# A nanobody against an acidic helix and a strand edge

This site posed a mixed chemical problem: acidic side chains lay among hydrophobic ones, across a helix, neighbouring strands and a loop near the N-terminus. A binder had to cover the greasy surface while accommodating polar groups that would otherwise be bonded to water. The target was a Regulator of ribonuclease activity B domain-containing protein from Alteromonadaceae, possibly just one domain of it.

Target sequence: MLGIDTFPEDDQTSQILAEMAESGIDLSQEMKIDFIGAFEFKETAEEAIKIVESLVISGRQFETVKLAKPEFGGGVELIASLTLVPTQEVITEIDDAFTTCIENLRGYSDGWGVELEM

Starting nanobody: QVQLVESGGGSVQPGGSLRLSCVVSGYNIRIIYAGWFRQVPGKGLEWVSGISSRSGTTYYADSVKGRFTISQDNAKNTVYLQMNSLKPEDTAMYYCAARVLDLTKLYPRHYWGKGTQVTVSS

Folding the sequences together gives this model.
């Protein structure tokens, strides 16, 4: 497992949001945000679904949790999604809780993204 | 699609220098941060150096501080690792890794290159 802690940029969320805003994305509206966990084995990822579904972060729960095949590489991705206005504070809070949950389940948090409706 | 391609590896004698390059290719992308990892066969992956693309802040493992320099050319989506005063213990496969935002999907992801071999021996 790669150590994300050895890539020591604590404000990656603010940098990602800034790049989106500079590219013309309107961050003031609600958007569907995906949080991605990576697992080596499908069985471990399947066990994680219900645990992630039950996670509550400041009154929010994920609206969907599903498994997907990674775009690159092997293993299985777990994608947990919810709709919110993507501020640095909210994204960071959810990402921290998601990461802790995923790591306790022998997964690796692989970041977050915004789903485009189309 | 986003791809990372390393180059610049090779064989050198102790005390020599090499410059690694990592070209990040893709349509409408922004590098968020990038870095280098290395692996000796049979051992775990070791982080070497990283750079925050937007701030330009650089980070180094203790084992390479003062000898290696990471840099970037954002116009070319390229990250470099200048390796000076090379030692036999620097022998490894060097991998570029980056978190890259694809603006057509709004999905910052981690990507890895296939590696470039660095061998330091007499």
């Amino acid at each position: 497992m790669l150590g994300i802690d050895t890539f020591p940029e604590d404000d990656q969320t603010s940098q990602i949001l800034a790049e989106m805003a500079e590219s013309g994305i309107d961050l003031s509206q609600e958007m569907k945000i995906d949080f991605i966990g990576a697992f080596e084995f499908k069985e471990t990822a399947e066990e994680a679904i219900k645990i992630v579904e039950s996670l509550v972060i400041s009154g929010r729960q994920f609206e969907t949790v599903k498994l997907a095949k990674p775009e690159f590489g092997g293993g299985v991705e777990l994608i947990a999604s919810l709709t919110l206005v993507p501020t640095q504070e909210v994204i960071t809070e959810i990402d921290d809780a998601f990461t802790t949950c995923i790591e306790n389940l022998r997964g690796y948090s692989d970041g977050w993204g915004v789903e485009l409706e189309m | 699609q986003v791809q990372l391609v390393e180059s610049g590896g090779g064989s050198v004698q102790p005390g020599g220098s090499l410059r690694l390059s990592c070209v990040v290719s893709g349509y409408n992308i922004r590098i968020i941060y990038a870095g280098w990892f290395r692996q000796v066969p049979g051992k775990g992956l070791e982080w070497v150096s990283g750079i925050s693309s937007r701030s330009g802040t650089t980070y180094y493992a203790d084992s390479v501080k003062g000898r290696f320099t990471i840099s970037q050319d954002n116009a070319k989506n390229t990250v470099y690792l200048q390796m000076n005063s090379l030692k036999p213990e620097d022998t490894a496969m060097y991998y570029c890794a980056a978190r890259v935002l694809d603006l057509t999907k709004l999905y910052p992801r981690h990507y890895w290159g296939k590696g470039t071999q660095v061998t330091v021996s007499s």

All structures here were computed, so every effect on binding is a prediction, not a measurement. Residues are numbered sequentially along each chain, without an antibody numbering scheme. A script chose the swaps, all in the nanobody, and each round was compared with the parent, the best design up to then. Target residues are labelled as such; the rest belong to the binder.

## CDR3 and its surroundings

Round 1 made the CDR3 swap L101M, which was predicted to be tolerated, with no real gain. Leucine had rested against target E19 and M20, whereas methionine reached target I16 and E19, and L103 lost touch with target S23. One flexible hydrophobic side chain apparently stood in for another. The parent stayed.

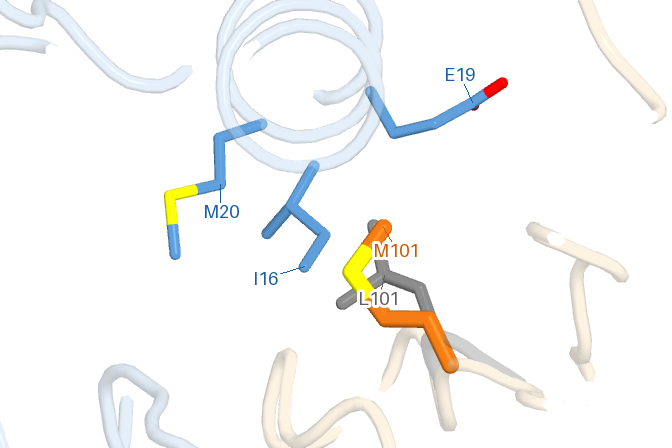
L101M beside target I16, E19 and M20, with the old side chain gray, the new one orange and target residues blue. Dashes in these pictures mark polar contacts in a single prediction; the text counts only contacts that most of the models share.

Round 2 combined G35A in CDR1, S55Y in CDR2 and Y107V in CDR3, and was strongly disfavored by the calculation. G35 had only grazed target F7 and S55 had no steady partner, but Y107 had hydrogen-bonded to target D34 and lain against target I36, G113 and V114. The variant could not be placed reliably on the target, so no single swap could be blamed. All were dropped.

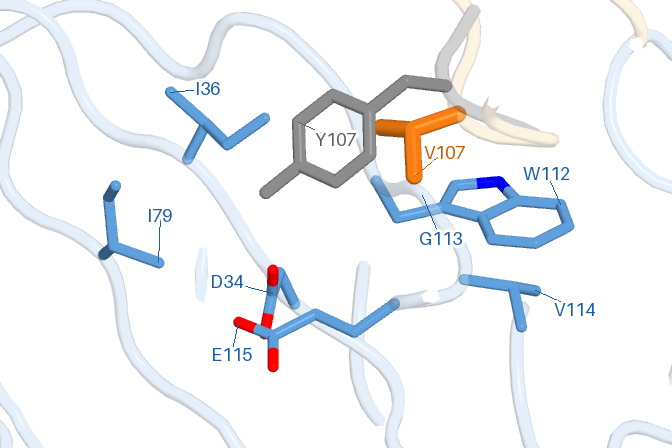
Y107V, laid onto the earlier design's pose, near target D34, I36, G113 and V114.

In round 3, H110E in CDR3 gave a better predicted binder and became the parent. Histidine had hydrogen-bonded to target D110, while glutamate lay against target I4 instead. Trading a hydrogen bond for another acid near an acidic surface would hardly be expected to help, and the contacts did not explain the gain.

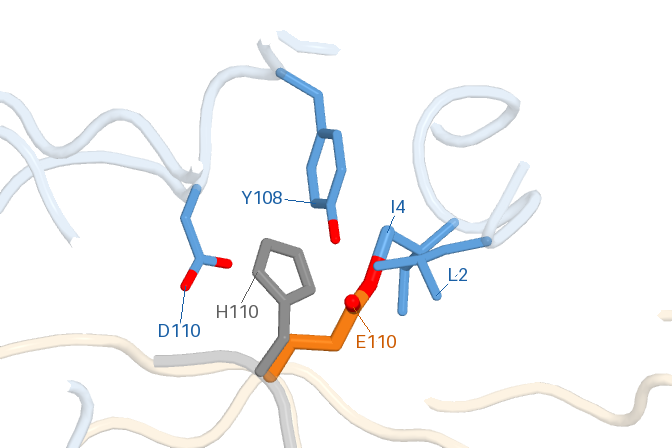
H110E with target L2, I4 and D110.

Round 4 tried L106V in CDR3, a poorer predicted binder that was discarded. Leucine had nestled among target M20, I25, V114 and L116, with its backbone hydrogen-bonded to that of V114. Valine kept the backbone bond but no longer reached target I25, and L101 shifted from target M20 to I16. The shorter side chain probably underfilled this hydrophobic patch.

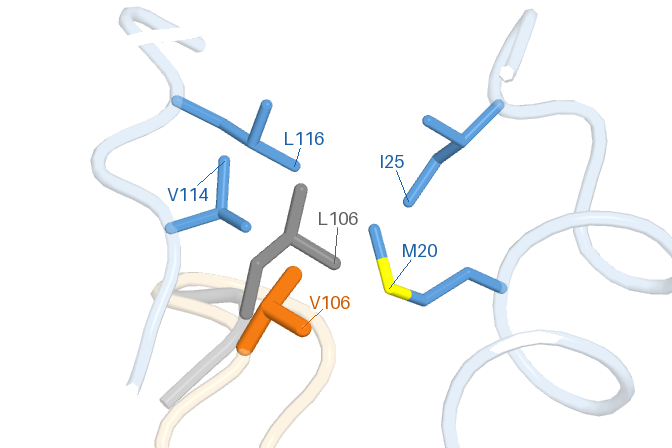
L106V among target M20, I25, V114 and L116.

P108N, the CDR3 swap of round 5, was strongly favored by the calculation and carried forward. Proline had leaned on target I16. Asparagine kept that contact, packed against target W112, and hydrogen-bonded to the W112 backbone through both its own backbone and its side chain. Proline has no backbone NH to donate, so replacing it plausibly let the loop pair with the strand edge, with the side-chain amide securing the fit. Framework residues F37 and W47 also gained contact with target L2 and T6, respectively.

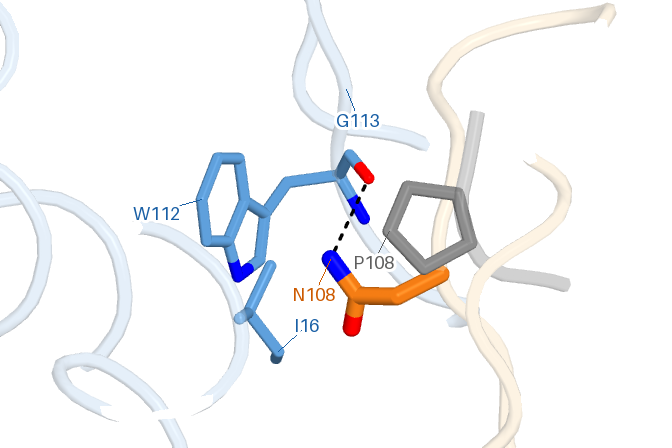
P108N next to target I16, W112 and G113.

Round 6 brought together R54L in CDR2 with Y107I and N108M, and was predicted to be very damaging. Leucine gave up the salt bridges from R54 to target E19 and E22. Isoleucine lost target D34 and I36, and methionine kept the backbone pairing with target W112 but lacked the side-chain bond. With so much removed at once, the cost could not be apportioned. The parent was unchanged.

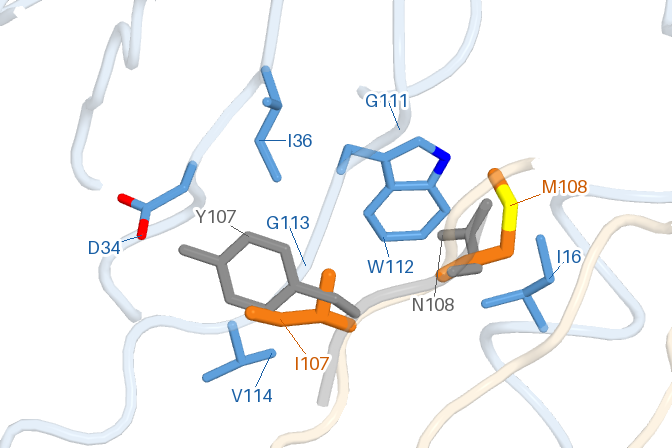
Y107I and N108M with target I16, D34, I36, W112 and G113.

## Around the N-terminal segment and the strands

Round 7 introduced Y33A in CDR1 with S52M and T57S in CDR2, a combination predicted to be advantageous and adopted as the parent. Alanine lost the tyrosine's hydrogen bond to target T6 but still touched target F7 and Q12. Serine 52 had met only target F7, whereas methionine stretched across target F7, D11, Q12 and Q15. Position 57 lost a marginal contact, and R54 gained a backbone hydrogen bond to target Q15. Trimming one side chain may have made room for the other, but the credit belonged to the set.

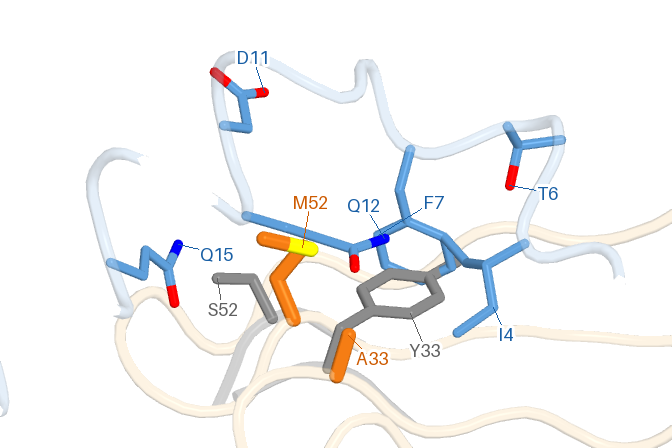
Y33A and S52M near target T6, F7, D11, Q12 and Q15.

Round 8's N108D produced a much poorer predicted binder and was not kept. Aspartate retained the backbone pairing with target W112 but lost the side-chain hydrogen bond and the packing there. Although almost the same shape as asparagine, it cannot donate a hydrogen bond when ionized, and it probably paid a price for bringing charge close to the strand. Backbone pairing alone was evidently not enough.

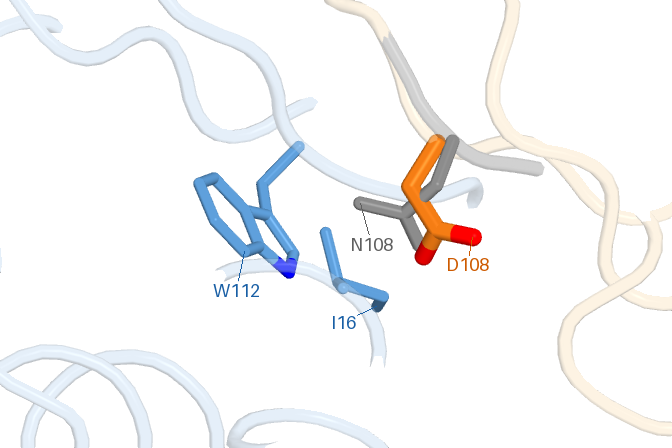
N108D beside target I16 and W112.

The calculation was indifferent to S55T in round 9. Serine had skimmed target Q15, and threonine merely skimmed target D10 as well. At this fringe of CDR2 an extra methyl group had little to press against, and the parent stood.

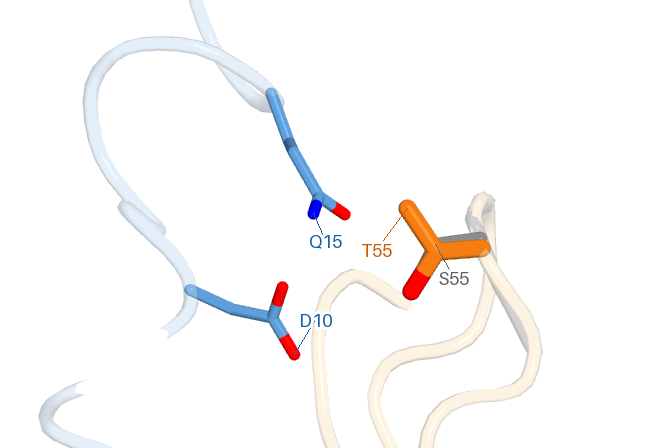
S55T near target D10 and Q15.

Round 10 tested Y59K in CDR2, which was predicted to be neutral and left behind. Lysine lay against target F7 as tyrosine had, suggesting that its aliphatic stem could substitute for the ring. A new hydrogen bond from E110 to the backbone of target I4 brought no net benefit.

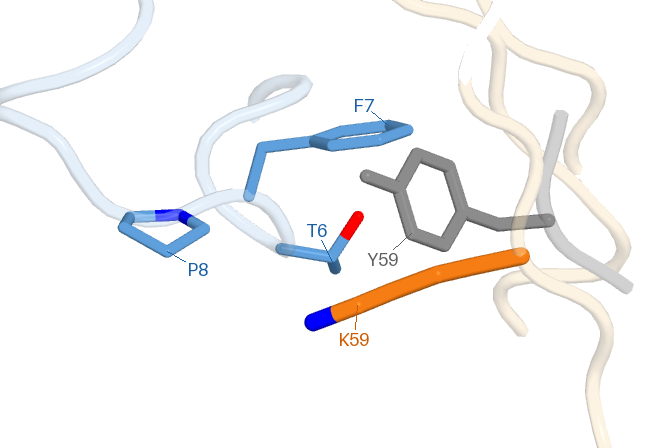
Y59K with target T6, F7 and P8.

Round 11 made Y107I on its own, and the swap was predicted to be tolerated, though it did not displace the parent. Isoleucine kept contact with target I36 while losing target G113 and the hydrogen bond to target D34. That bond therefore looked dispensable, perhaps helped by a new one from R109 to the backbone of target D110. In hindsight, suspicion for round 6 shifted toward R54L and N108M, although the parent had since changed.

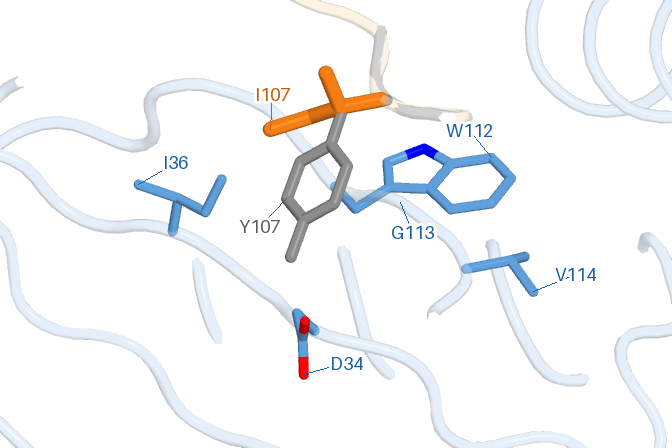
Y107I near target D34, I36 and G113.

With R99N in CDR3, round 12 gave neither a better nor a poorer predicted binder, so arginine remained. It had rested on target I16, whereas asparagine hydrogen-bonded to target Q12. The exchange seemed even, implying that positive charge was not essential here.

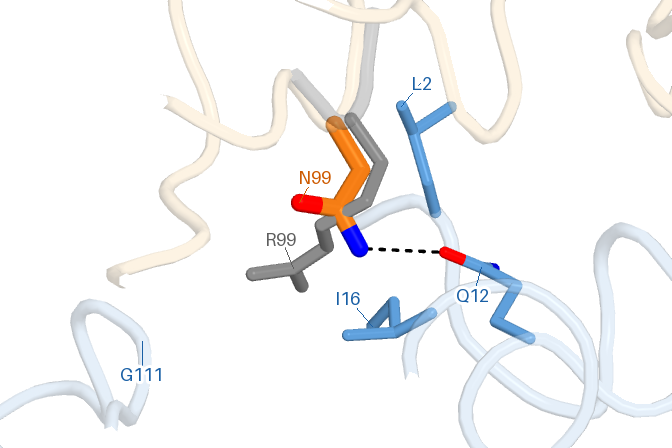
R99N with target Q12 and I16.

## The helix face and its borders

Round 13 combined I32F in CDR1 with T104W and Y107E in CDR3, and the calculation strongly disfavored it. I32 had sat against target Q12, Q15 and I16. Phenylalanine kept the latter two and made a backbone hydrogen bond to target Q12, but the pose shifted and A33 and M52 lost helix contacts. Tryptophan found no steady partner, and glutamate only brushed the strands, having lost the bond to target D34. Either bulk at the helix or charge near that aspartate could have contributed. None of the swaps was kept.

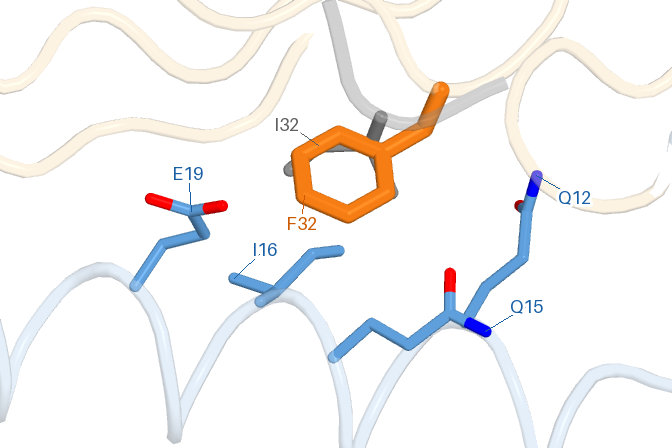
I32F against target Q12, Q15, I16 and E19.

In round 14, I32L with the CDR3 swaps L103Q and E110D yielded a far poorer predicted binder, also set aside. Leucine touched target I16 and E19, leaving Q12 and Q15. Glutamine replaced packing on target S23 with a hydrogen bond. The shorter acid at 110 lost target L2, where glutamate had by then settled, and sat close to target D110. Each change was chemically modest, and their effects could not be separated.

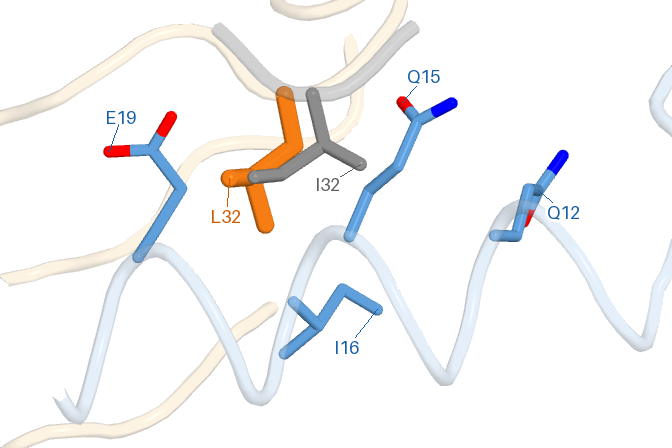
I32L beside target Q12, Q15, I16 and E19.

Round 15's M52R was disfavored by the calculation, and methionine stayed. Arginine hydrogen-bonded to the backbone of target P8 and still touched target D11 and Q15, but left target F7 and Q12. Both I32 and A33 also lost target Q12. The new bond apparently did not repay the looser packing.

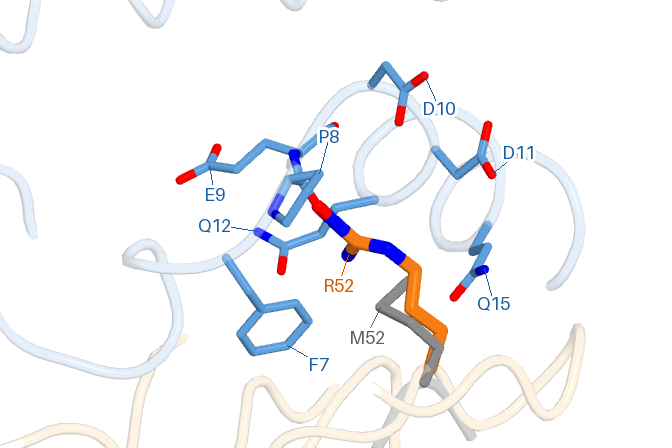
M52R among target F7, P8, D11, Q12 and Q15.

Round 16 joined I32T, L101F and E110K, which together were predicted to be severely damaging and went no further. In the parent, I32 and L101 had covered the target helix from Q12 to M20, and E110 had touched target L2. No dependable pose emerged for the variant, leaving the roles of polarity, bulk and charge reversal unresolved.

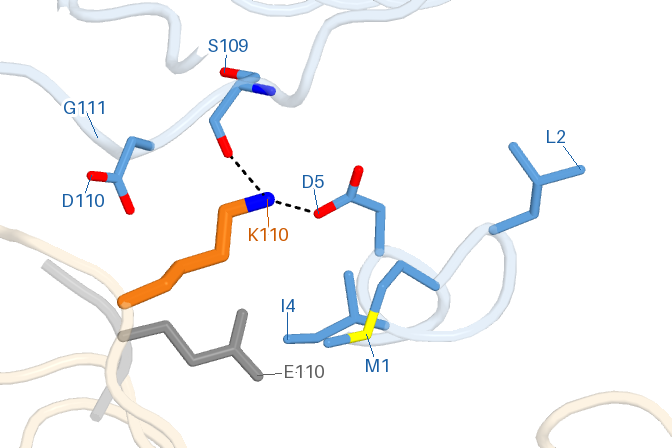
E110K near target L2, I4 and D110.

I32G alone, in round 17, made a much poorer predicted binder and was rejected. Glycine scarcely reached target Q15 and I16, and neighbouring A33 lost target F7. Removing the side chain presumably left a gap against the helix and loosened CDR1.

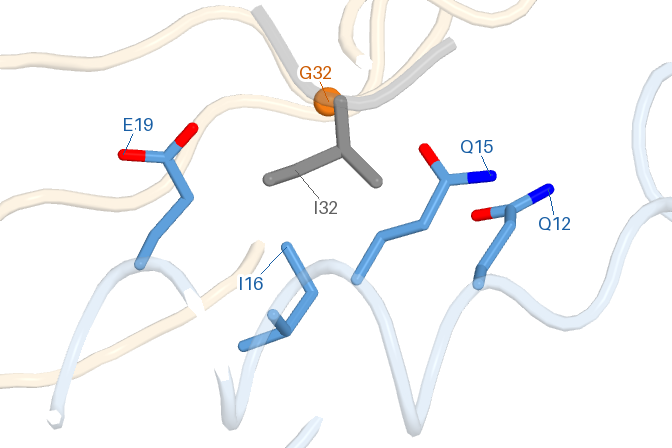
I32G with target Q12, Q15, I16 and E19.

Round 18 tried I32Y, which the calculation heavily disfavored, leaving the parent in place. Tyrosine touched target Q12 and I16 but not Q15, while A33, M52 and L103 each lost a helix contact. Since both removing and enlarging the side chain were costly, the position seemed to need a particular size and shape.

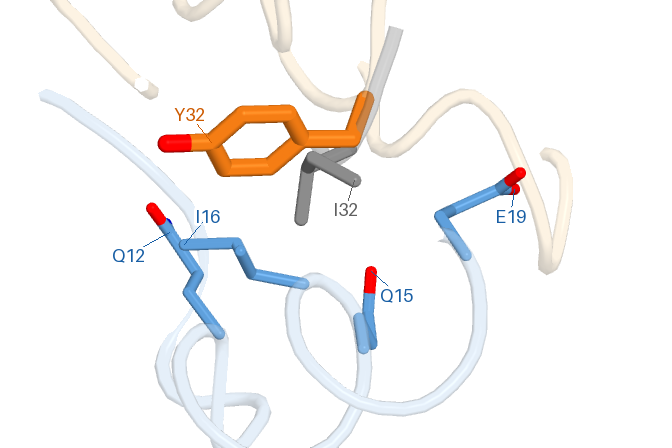
I32Y against target Q12, Q15, I16 and E19.

In round 19, K105L in CDR3 was predicted to make no appreciable difference and was not adopted. Lysine's salt bridge to target E71 gave way to glancing contacts with target V114 and L116. Water competes well for exposed charges, which may be why the bridge was worth so little.

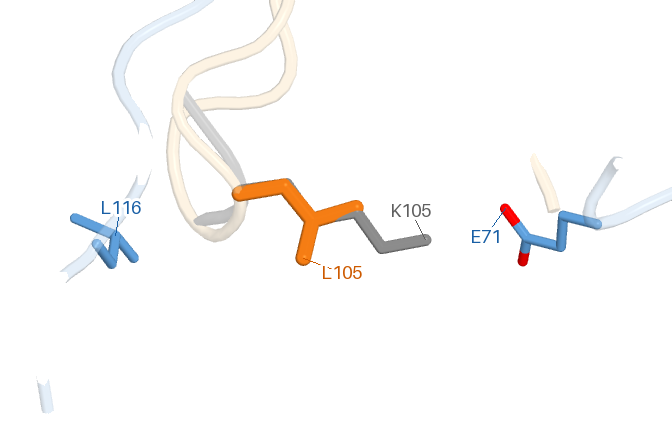
K105L near target E71 and L116.

## What the target wants

The best design overall came from round 7 and carried Y33A, S52M, T57S, P108N and H110E. It was a far better predicted binder than the start, with a confidently modelled interface.

Final nanobody: QVQLVESGGGSVQPGGSLRLSCVVSGYNIRIIAAGWFRQVPGKGLEWVSGIMSRSGSTYYADSVKGRFTISQDNAKNTVYLQMNSLKPEDTAMYYCAARVLDLTKLYNREYWGKGTQVTVSS

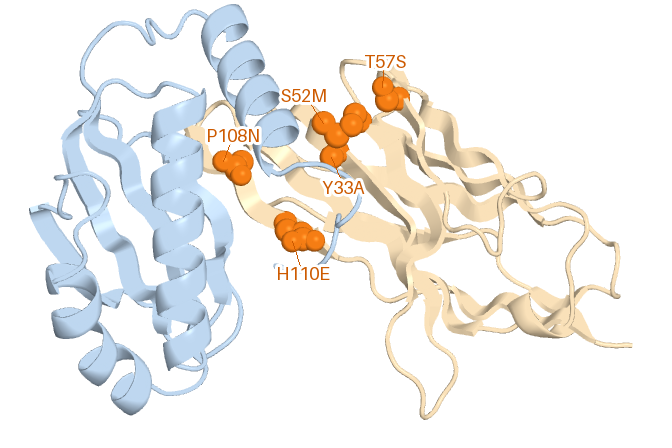
The whole final complex, with the target pale blue, the binder pale orange and side chains that differ from the start as orange spheres.

Along the target's strand edge, the predictions favored asparagine at 108, bonding to the backbone of target W112 through both main chain and side chain. They also favored leucine at 106, paired with target V114 and long enough to reach target I25. On the helix, they favored compact, branched isoleucine at 32 against target Q12, Q15 and I16, and methionine at 52 spanning target F7 to Q15, alongside alanine at 33. Glutamate was preferred to histidine at 110, for unclear reasons. R54 bridged target E19 and E22, though its value was never tested alone.

Positions 55, 59, 99, 101, 105 and 107 each accepted a substitute without predicted gain. The swaps to avoid, by these calculations, were aspartate or proline at 108, valine at 106, arginine at 52, and glycine or tyrosine at 32. Despite the target's acidity, the predictions mainly favored close packing and satisfied backbone hydrogen bonds, and added positive charge earned nothing where it was tried.